# A minibinder against the helical face and strand edge of HflD

A tryptophan stood out at one end of the binding site on the high frequency lysogenization protein HflD homolog from Actinobacillus succinogenes. Beyond it lay a helical face fringed with lysines and arginines, then the edge of a strand. The structures and outcomes described here were all computed, and only experiments could confirm them.

Target sequence: MASDYFDIAIALAGVCQAAKLVQQFAHNGEADLNALETSLYSLLQTEPENIAAVYRGSLANIKLGLETLIEQLNAMDTELARYWLGILALSGKLTKSADAKNALASRMQYLPAQLEHYGLCSDMTFEKMATIYTDIISPLGKKIHVIGSSLYLQQPSMHNRIRACLLAGIRSAILWQQVGGTKWQILFSRRKILKAAKHIYETI

Starting binder, 90 residues: MSLEEIIEAIKSTLRVIRASMITVKYYLKFAAGDPDADPEEVAFAKRVLKKIKKKEKKWEKILEAYGGEDEETSEELDARFMRNDGNEDQ

This is the structural model for those sequences.
Amino acid sequence: MASDYFDIAIALAGVCQAAKLVQQFAHNGEADLNALETSLYSLLQTEPENIAAVYRGSLANIKLGLETLIEQLNAMDTELARYWLGILALSGKLTKSADAKNALASRMQYLPAQLEHYGLCSDMTFEKMATIYTDIISPLGKKIHVIGSSLYLQQPSMHNRIRACLLAGIRSAILWQQVGGTKWQILFSRRKILKAAKHIYETI
Amino acid sequence: MSLEEIIEAIKSTLRVIRASMITVKYYLKFAAGDPDADPEEVAFAKRVLKKIKKKEKKWEKILEAYGGEDEETSEELDARFMRNDGNEDQ
Repeated sequence: MASDYFDIAIALAGVCQAAKLVQQFAHNGEADLNALETSLYSLLQTEPENIAAVYRGSLANIKLGLETLIEQLNAMDTELARYWLGILALSGKLTKSADAKNALASRMQYLPAQLEHYGLCSDMTFEKMATIYTDIISPLGKKIHVIGSSLYLQQPSMHNRIRACLLAGIRSAILWQQVGGTKWQILFSRRKILKAAKHIYETI
Repeated sequence: MSLEEIIEAIKSTLRVIRASMITVKYYLKFAAGDPDADPEEVAFAKRVLKKIKKKEKKWEKILEAYGGEDEETSEELDARFMRNDGNEDQ
């Protein structure tokens, strides 16, 4: 029972990390670099050996996500909640669409080769990931409304960073579904998720 | 427990109740634009929301009885959540 909520909390922390990165980019034009690298890295993990391998082999790499999840379960920031609730909702639509899943799998299959000569956190990487998001994920349902500084949000490069983070959030939401995450779980199993998240946070 | 500690525990309970309300309202908003939404699930979500609103009223009365001053109401929280000013859809 406790181990079942461990993996759920890890995956939800991955979703919350992506949401927090979106918030950081939108307001500050920059984000936590270790968290960003970890979240983008997770997109390239198609057959990880274990859940920690999704996040570069250490749950310390989703520390920002764990902090964010714990905070949201205790005292919700509604701006941030738009992002992670939106990611979970869009991932639910993705799961029900064979066409979207096949298109995504095809695009993700070739992404590592396309990124071979670029850094994981490079502008080219952001652009390629953002294009996958806009082509496949964004059309699945209600758009995610991002709030922040007009200085940053008017920049195409910032849109690319934000969309890359949203795509990484979708990757973690897929993991969440794979480990037994369900729509109403956050509502009805909140205390169990919170307990698991705090335990992980205290051990990293 | 001191009076201040009791009031803070009540406020903490209200924060969780209000977070639950926002979660269910987001689902209902997303489902309203979705032709494939399951009507039984929508009806369930509406019943859950009604229970959450009743629970919020109960705990607001408890807070008032202890002399605590409420923070952000469900109406204020919902208004911020639904706000759409000067930003980008992704």

The binder's first two helices flanked that tryptophan, W184. Its third helix lay against target T78 and R82, and its tail paired with the target's strand at I144 and V146. Each step mutated the working design, meaning the best binder so far.

## The helical face

Step 1 changed Y to L at position 27 and R to V at position 83. The tyrosine had rested on target K183 and W184, and the arginine had a backbone hydrogen bond with target R82. The variant was far inferior by the score. Leucine reached only K183 and valine had no steady partner, so losing the tryptophan contact was a plausible cause, though not an isolated one.

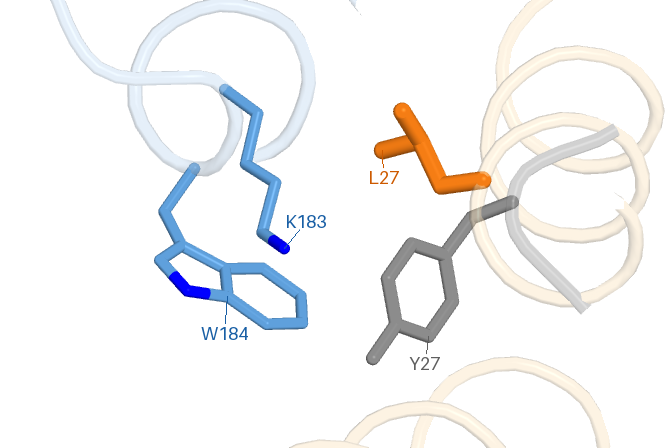
Y to L at position 27 beside target K183 and W184, with the old side chain gray, the new one orange and target residues blue. Dashes in these pictures mark polar contacts in a single prediction; the text counts only contacts that most of the models share.

Step 2 made four mutations: S to I at position 20, Y to I at 26, F to D at 30 and R to E at 80. On the target, the serine had grazed L187, the tyrosine had covered L85 and G86, the phenylalanine had lain among A89, L90, K93, G141 and K142, and the arginine had bonded to T78 and R82. A much weaker binder was expected. Both isoleucines and the glutamate found packing partners, but binder D30 made only a salt bridge to target K142, probably a poor exchange for a well-seated ring.

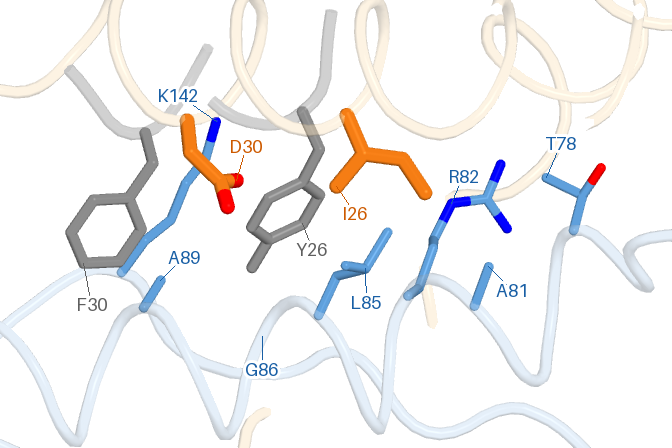
Y to I at position 26 and F to D at 30, near target R82, L85, A89 and K142.

In step 3 came F to L at position 44, R to M at 80 and F to Y at 81. Binder F44 had touched target W184 and F188, while the other two engaged target T78 and R82. By the score, this was inferior. Leucine kept both aromatic partners, but methionine only brushed R82 and tyrosine lost T78, suggesting a loosened third helix.

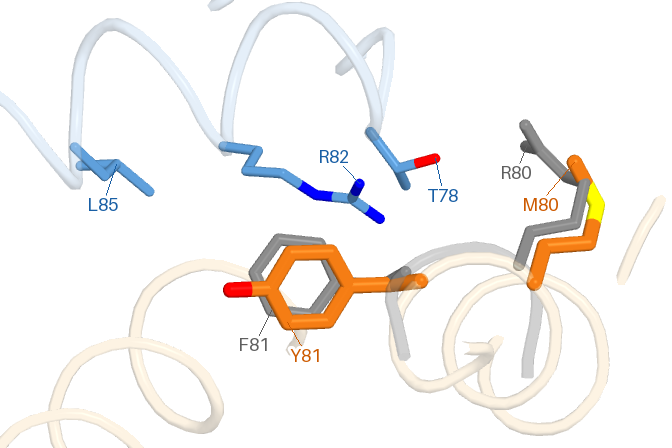
F to Y at position 81 and R to M at 80, with target T78, R82 and L85.

Step 4 combined F to W at position 30, D to W at 34, A to I at 45 and F to Y at 81. The old residues had met, respectively, the target's A89 patch, K93 through a salt bridge, W184, and T78 with R82. Predicted binding was much weaker. Both tryptophans lay against target A89 and K142, the salt bridge vanished, isoleucine stayed on W184, and tyrosine kept only T78. Two bulky rings may have crowded one patch.

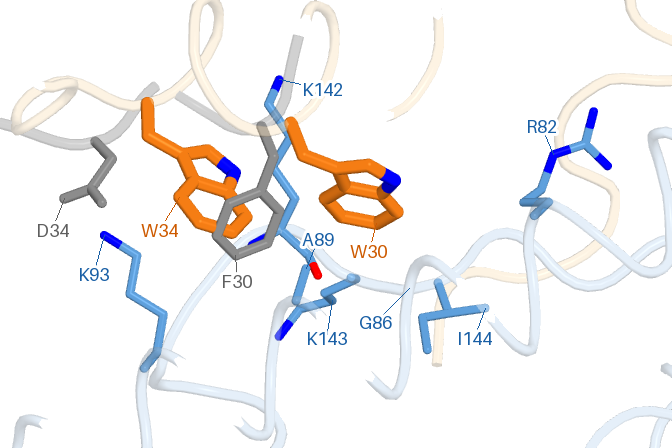
F to W at position 30 and D to W at 34, against target G86, A89, K93 and K142.

## The pocket beside the strand

Step 5, still on the starting design, changed S to D at position 20, D to Y at 78 and Q to F at 90. The serine had skimmed target L187, and the aspartate had no steady partner. The glutamine had occupied a pocket of target V146, I162, R163 and L166, hydrogen bonding to R163. The score hardly moved. Binder D20 formed a salt bridge with target R190, binder Y78 stayed free, and the phenylalanine added target L153 and H159. Its extra packing perhaps just offset the lost bond to R163.

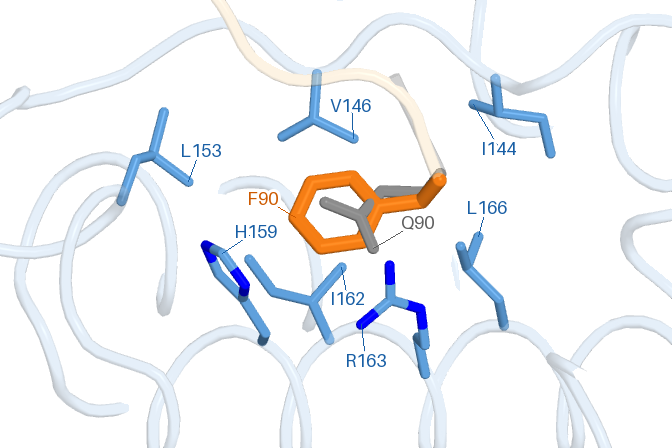
Q to F at position 90 among target V146, L153, H159, I162, R163 and L166.

Step 6 repeated S to D at position 20, near target L187, alongside V to A at 16 and Q to A at 90, whose old side chains had met target R190 and the pocket, respectively. This was expected to be a weaker binder. The salt bridge to R190 formed again, but binder A16 scarcely reached the target and A90 packed against target R163 alone. Either truncation could have cost useful packing.

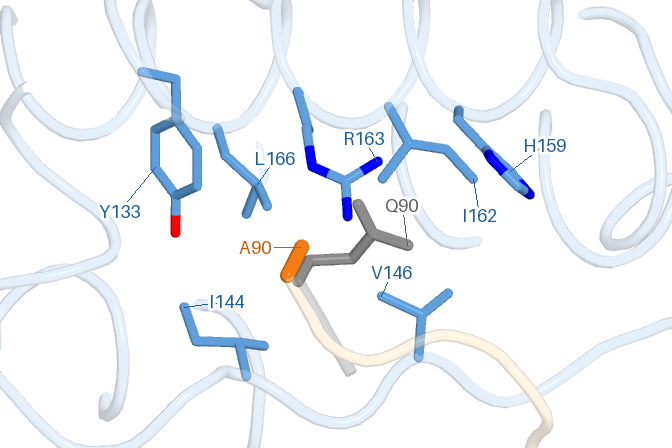
Q to A at position 90, with target Y133, I144, V146 and R163.

Step 7 brought Y to M at position 27, K to Y at 29, D to Y at 78 and Q to F at 90. Beforehand, position 27 had touched target K183 and W184, 29 had touched target K142, 78 was free, and 90 sat in the pocket. The variant was superior by the score and became the working design. Binder M27 and Y29 kept those partners, Y78 remained free, and F90 added target H159. Since the last two mutations had appeared in the neutral step 5, positions 27 and 29 were likelier contributors, although the absence of binder D20 clouded that comparison.

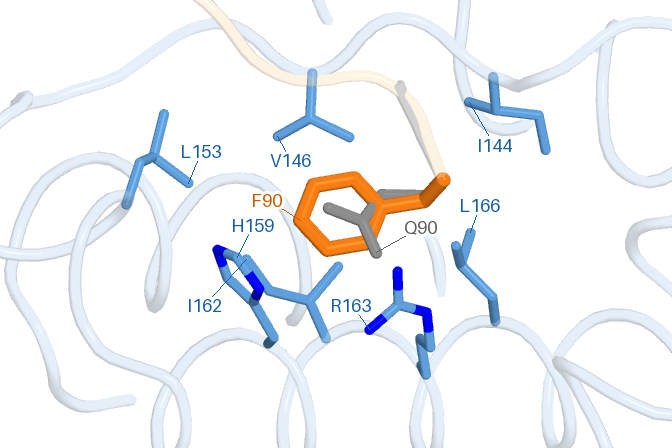
Q to F at position 90, surrounded by target I144, V146, H159, I162 and L166.

## The strand edge and the helical rim

Step 8 changed V to L at position 16, L to K at 77 and E to M at 88. These had contacted target R190, T78 and the V146 backbone, respectively. The result was inferior by the score. Leucine moved to target N74, lysine made only glancing contact, and methionine kept the strand pairing while adding target H159. Binder M27 also left target W184, so lost packing there or at T78 may have been responsible.

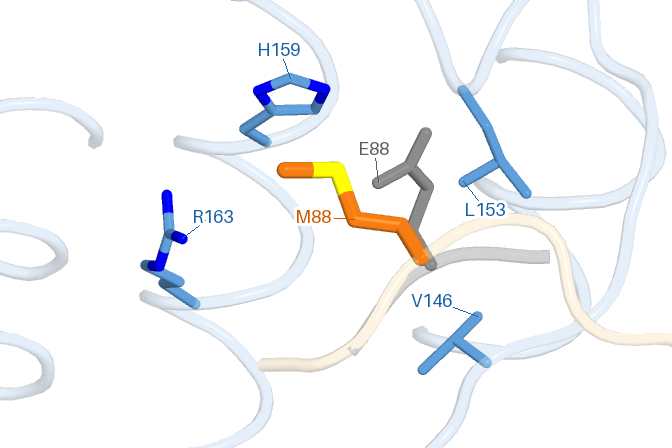
E to M at position 88 near target V146, L153, H159 and R163.

Step 9 introduced S to F at position 20, M to S at 27 and N to S at 84. Their target partners had been, in turn, L187, the K183 and W184 pair, and H145. Weaker binding was expected. The phenylalanine reached target L187 and F188, but neither new serine held a contact, and the binder shifted, with its A45 and V48 leaving W184. Uncovering the tryptophan again looked costly.

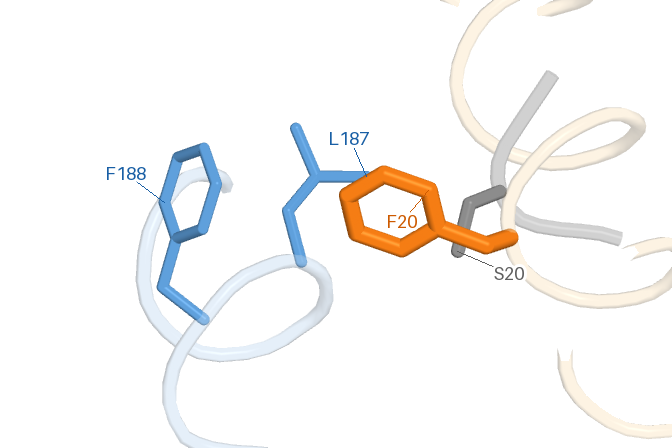
S to F at position 20 beside target L187 and F188.

Step 10 paired A to D at position 31, previously without a steady contact, with N to S at 87, which had bonded to target H145 and lain against it and I147. Slightly superior by the score, this became the working design. Serine kept the packing without the hydrogen bond, and aspartate formed a salt bridge with target K93. An added acid plausibly suited this lysine-rich rim.

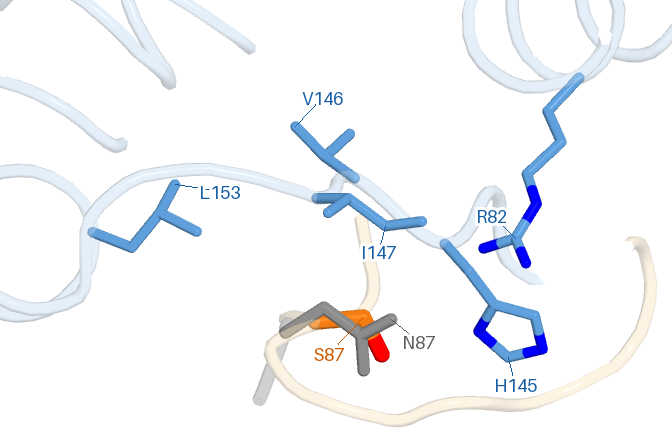
N to S at position 87 along target H145, V146 and I147.

Step 11 changed D to T at position 89 and F to D at 90. The aspartate had engaged target K143 and H145, and the phenylalanine had filled the pocket. Expected binding was about the same, and neither mutation was kept. The tail rearranged, with threonine bonding to the target's V146 backbone and the new aspartate leaving the pocket for target H145. These contacts did not readily explain why vacating the pocket cost so little.

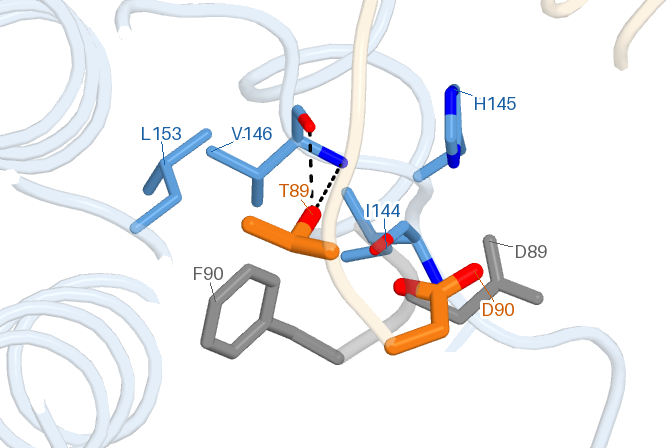
F to D at position 90 and D to T at 89 by target I144, H145, V146 and L153, with the old binder laid onto the new pose.

## Around the target's arginines

Step 12 made V to I at position 16, which had leaned on target R190, and A to E at 79, which had no lasting contact. The variant was level by the score and was set aside. Isoleucine stayed on R190 and glutamate found no partner, consistent with little changing at either position.

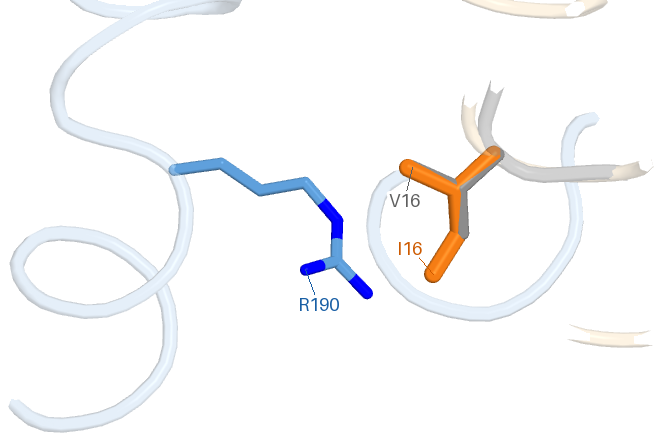
V to I at position 16 against target R190.

Step 13 combined V to L at position 16, Y to L at 26 and F to R at 81. On the target, valine had touched R190, tyrosine R82 and L85, and phenylalanine T78, A81 and R82. This was expected to be a stronger binder, and all three mutations were carried forward. Binder L16 spanned target N74 and R190, binder L26 fitted against target A81, R82 and L85, and the arginine formed a salt bridge with target E79. Charge pairing and aliphatic packing may both have helped, but the same leucine at 16 had appeared in the inferior step 8, and no mutation could be credited alone.

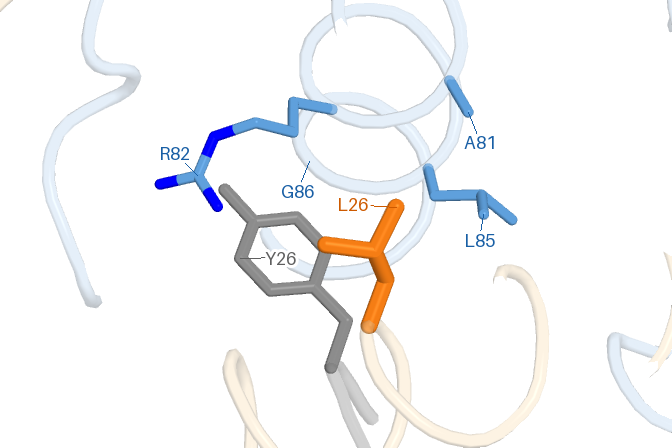
Y to L at position 26 over target A81, R82, L85 and G86.

## The tail and the third helix

Step 14 changed Y to Q at position 29, A to Y at 32, S to W at 87 and F to Q at 90. The tyrosine had met target R82 and K142, the alanine K142, the serine target H145 and I147, and the phenylalanine the pocket. Predicted binding was essentially unchanged, so the working design stood. Binder Q29 still bonded to R82, Y32 grazed target W184, and the tryptophan kept the serine's partners. Binder Q90 regained its bond to target R163, apparently serving about as well as the ring.

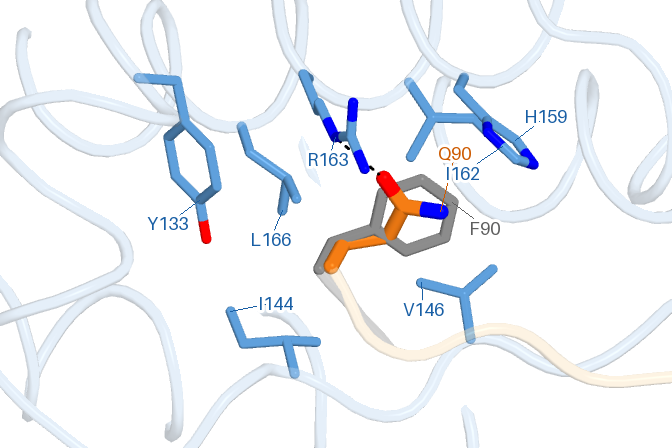
F to Q at position 90 among target Y133, V146, I162, R163 and L166.

Step 15 tried A to G at position 32, R to K at 81, S to W at 87 and E to N at 88. Their respective target partners had been K142, E79, H145 with I147, and V146 with H159. Neither superior nor inferior by the score, the variant was not retained. Glycine lost its contact, but lysine preserved the salt bridge, tryptophan the packing and asparagine the strand pairing, with added bonds to target L153 and H159. The main interactions had probably just been conserved.

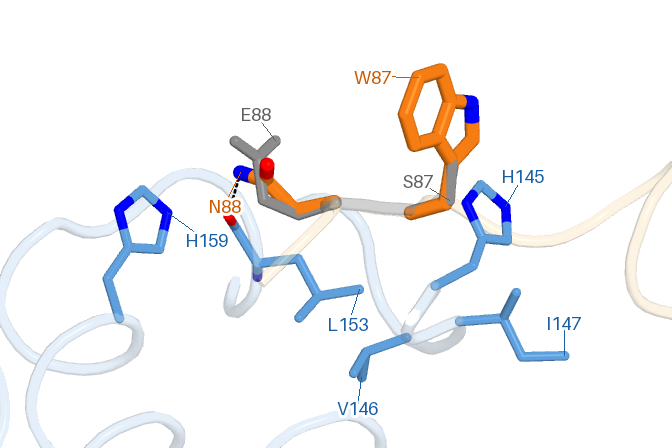
E to N at position 88 and S to W at 87, with target H145, V146, I147, L153 and H159.

Step 16 changed A to T at position 19 and Y to W at 78. The alanine had rested on target M76, and the once idle tyrosine by now lay against target T78, E79, R82 and I147, hydrogen bonding to R82. The expectation was a weaker binder. Threonine added a bond to the M76 backbone, but tryptophan retained only T78, suggesting that the larger ring fitted that niche poorly.

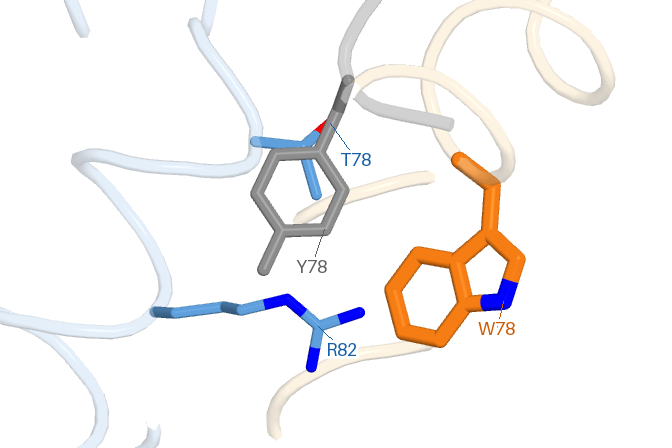
Y to W at position 78 near target T78 and R82, with the old binder laid onto the new pose.

## The whole interface

The best design came from step 13, carried the mutations of steps 7 and 10 as well, and was far superior to the start by the score, with a confidently predicted interface.

Final sequence: MSLEEIIEAIKSTLRLIRASMITVKLMLYFDAGDPDADPEEVAFAKRVLKKIKKKEKKWEKILEAYGGEDEETSEELYARRMRNDGSEDF

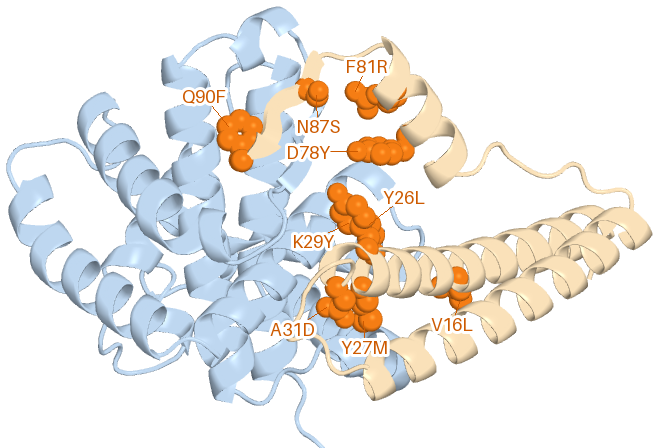
The final complex, with the target pale blue, the binder pale orange and side chains that differ from the start as orange spheres.

Because mutations came in groups, the preferences at single positions remained inferences. The predictions favored covering target W184 with a long side chain such as methionine at binder position 27, supported by F44 and A45. They also favored leucines at binder positions 16 and 26, phenylalanine at 30 and tyrosine at 78, with acids at 31, 34 and 41 facing target K93 and K183, and a basic residue at 81 facing target E79. The tail paired through its backbone and tolerated varied side chains, including glutamine or phenylalanine at 90.

The predictions disfavored combinations that placed leucine or serine at binder position 27, aspartate or tryptophan at 30, tryptophan at 78, or alanines at both 16 and 90.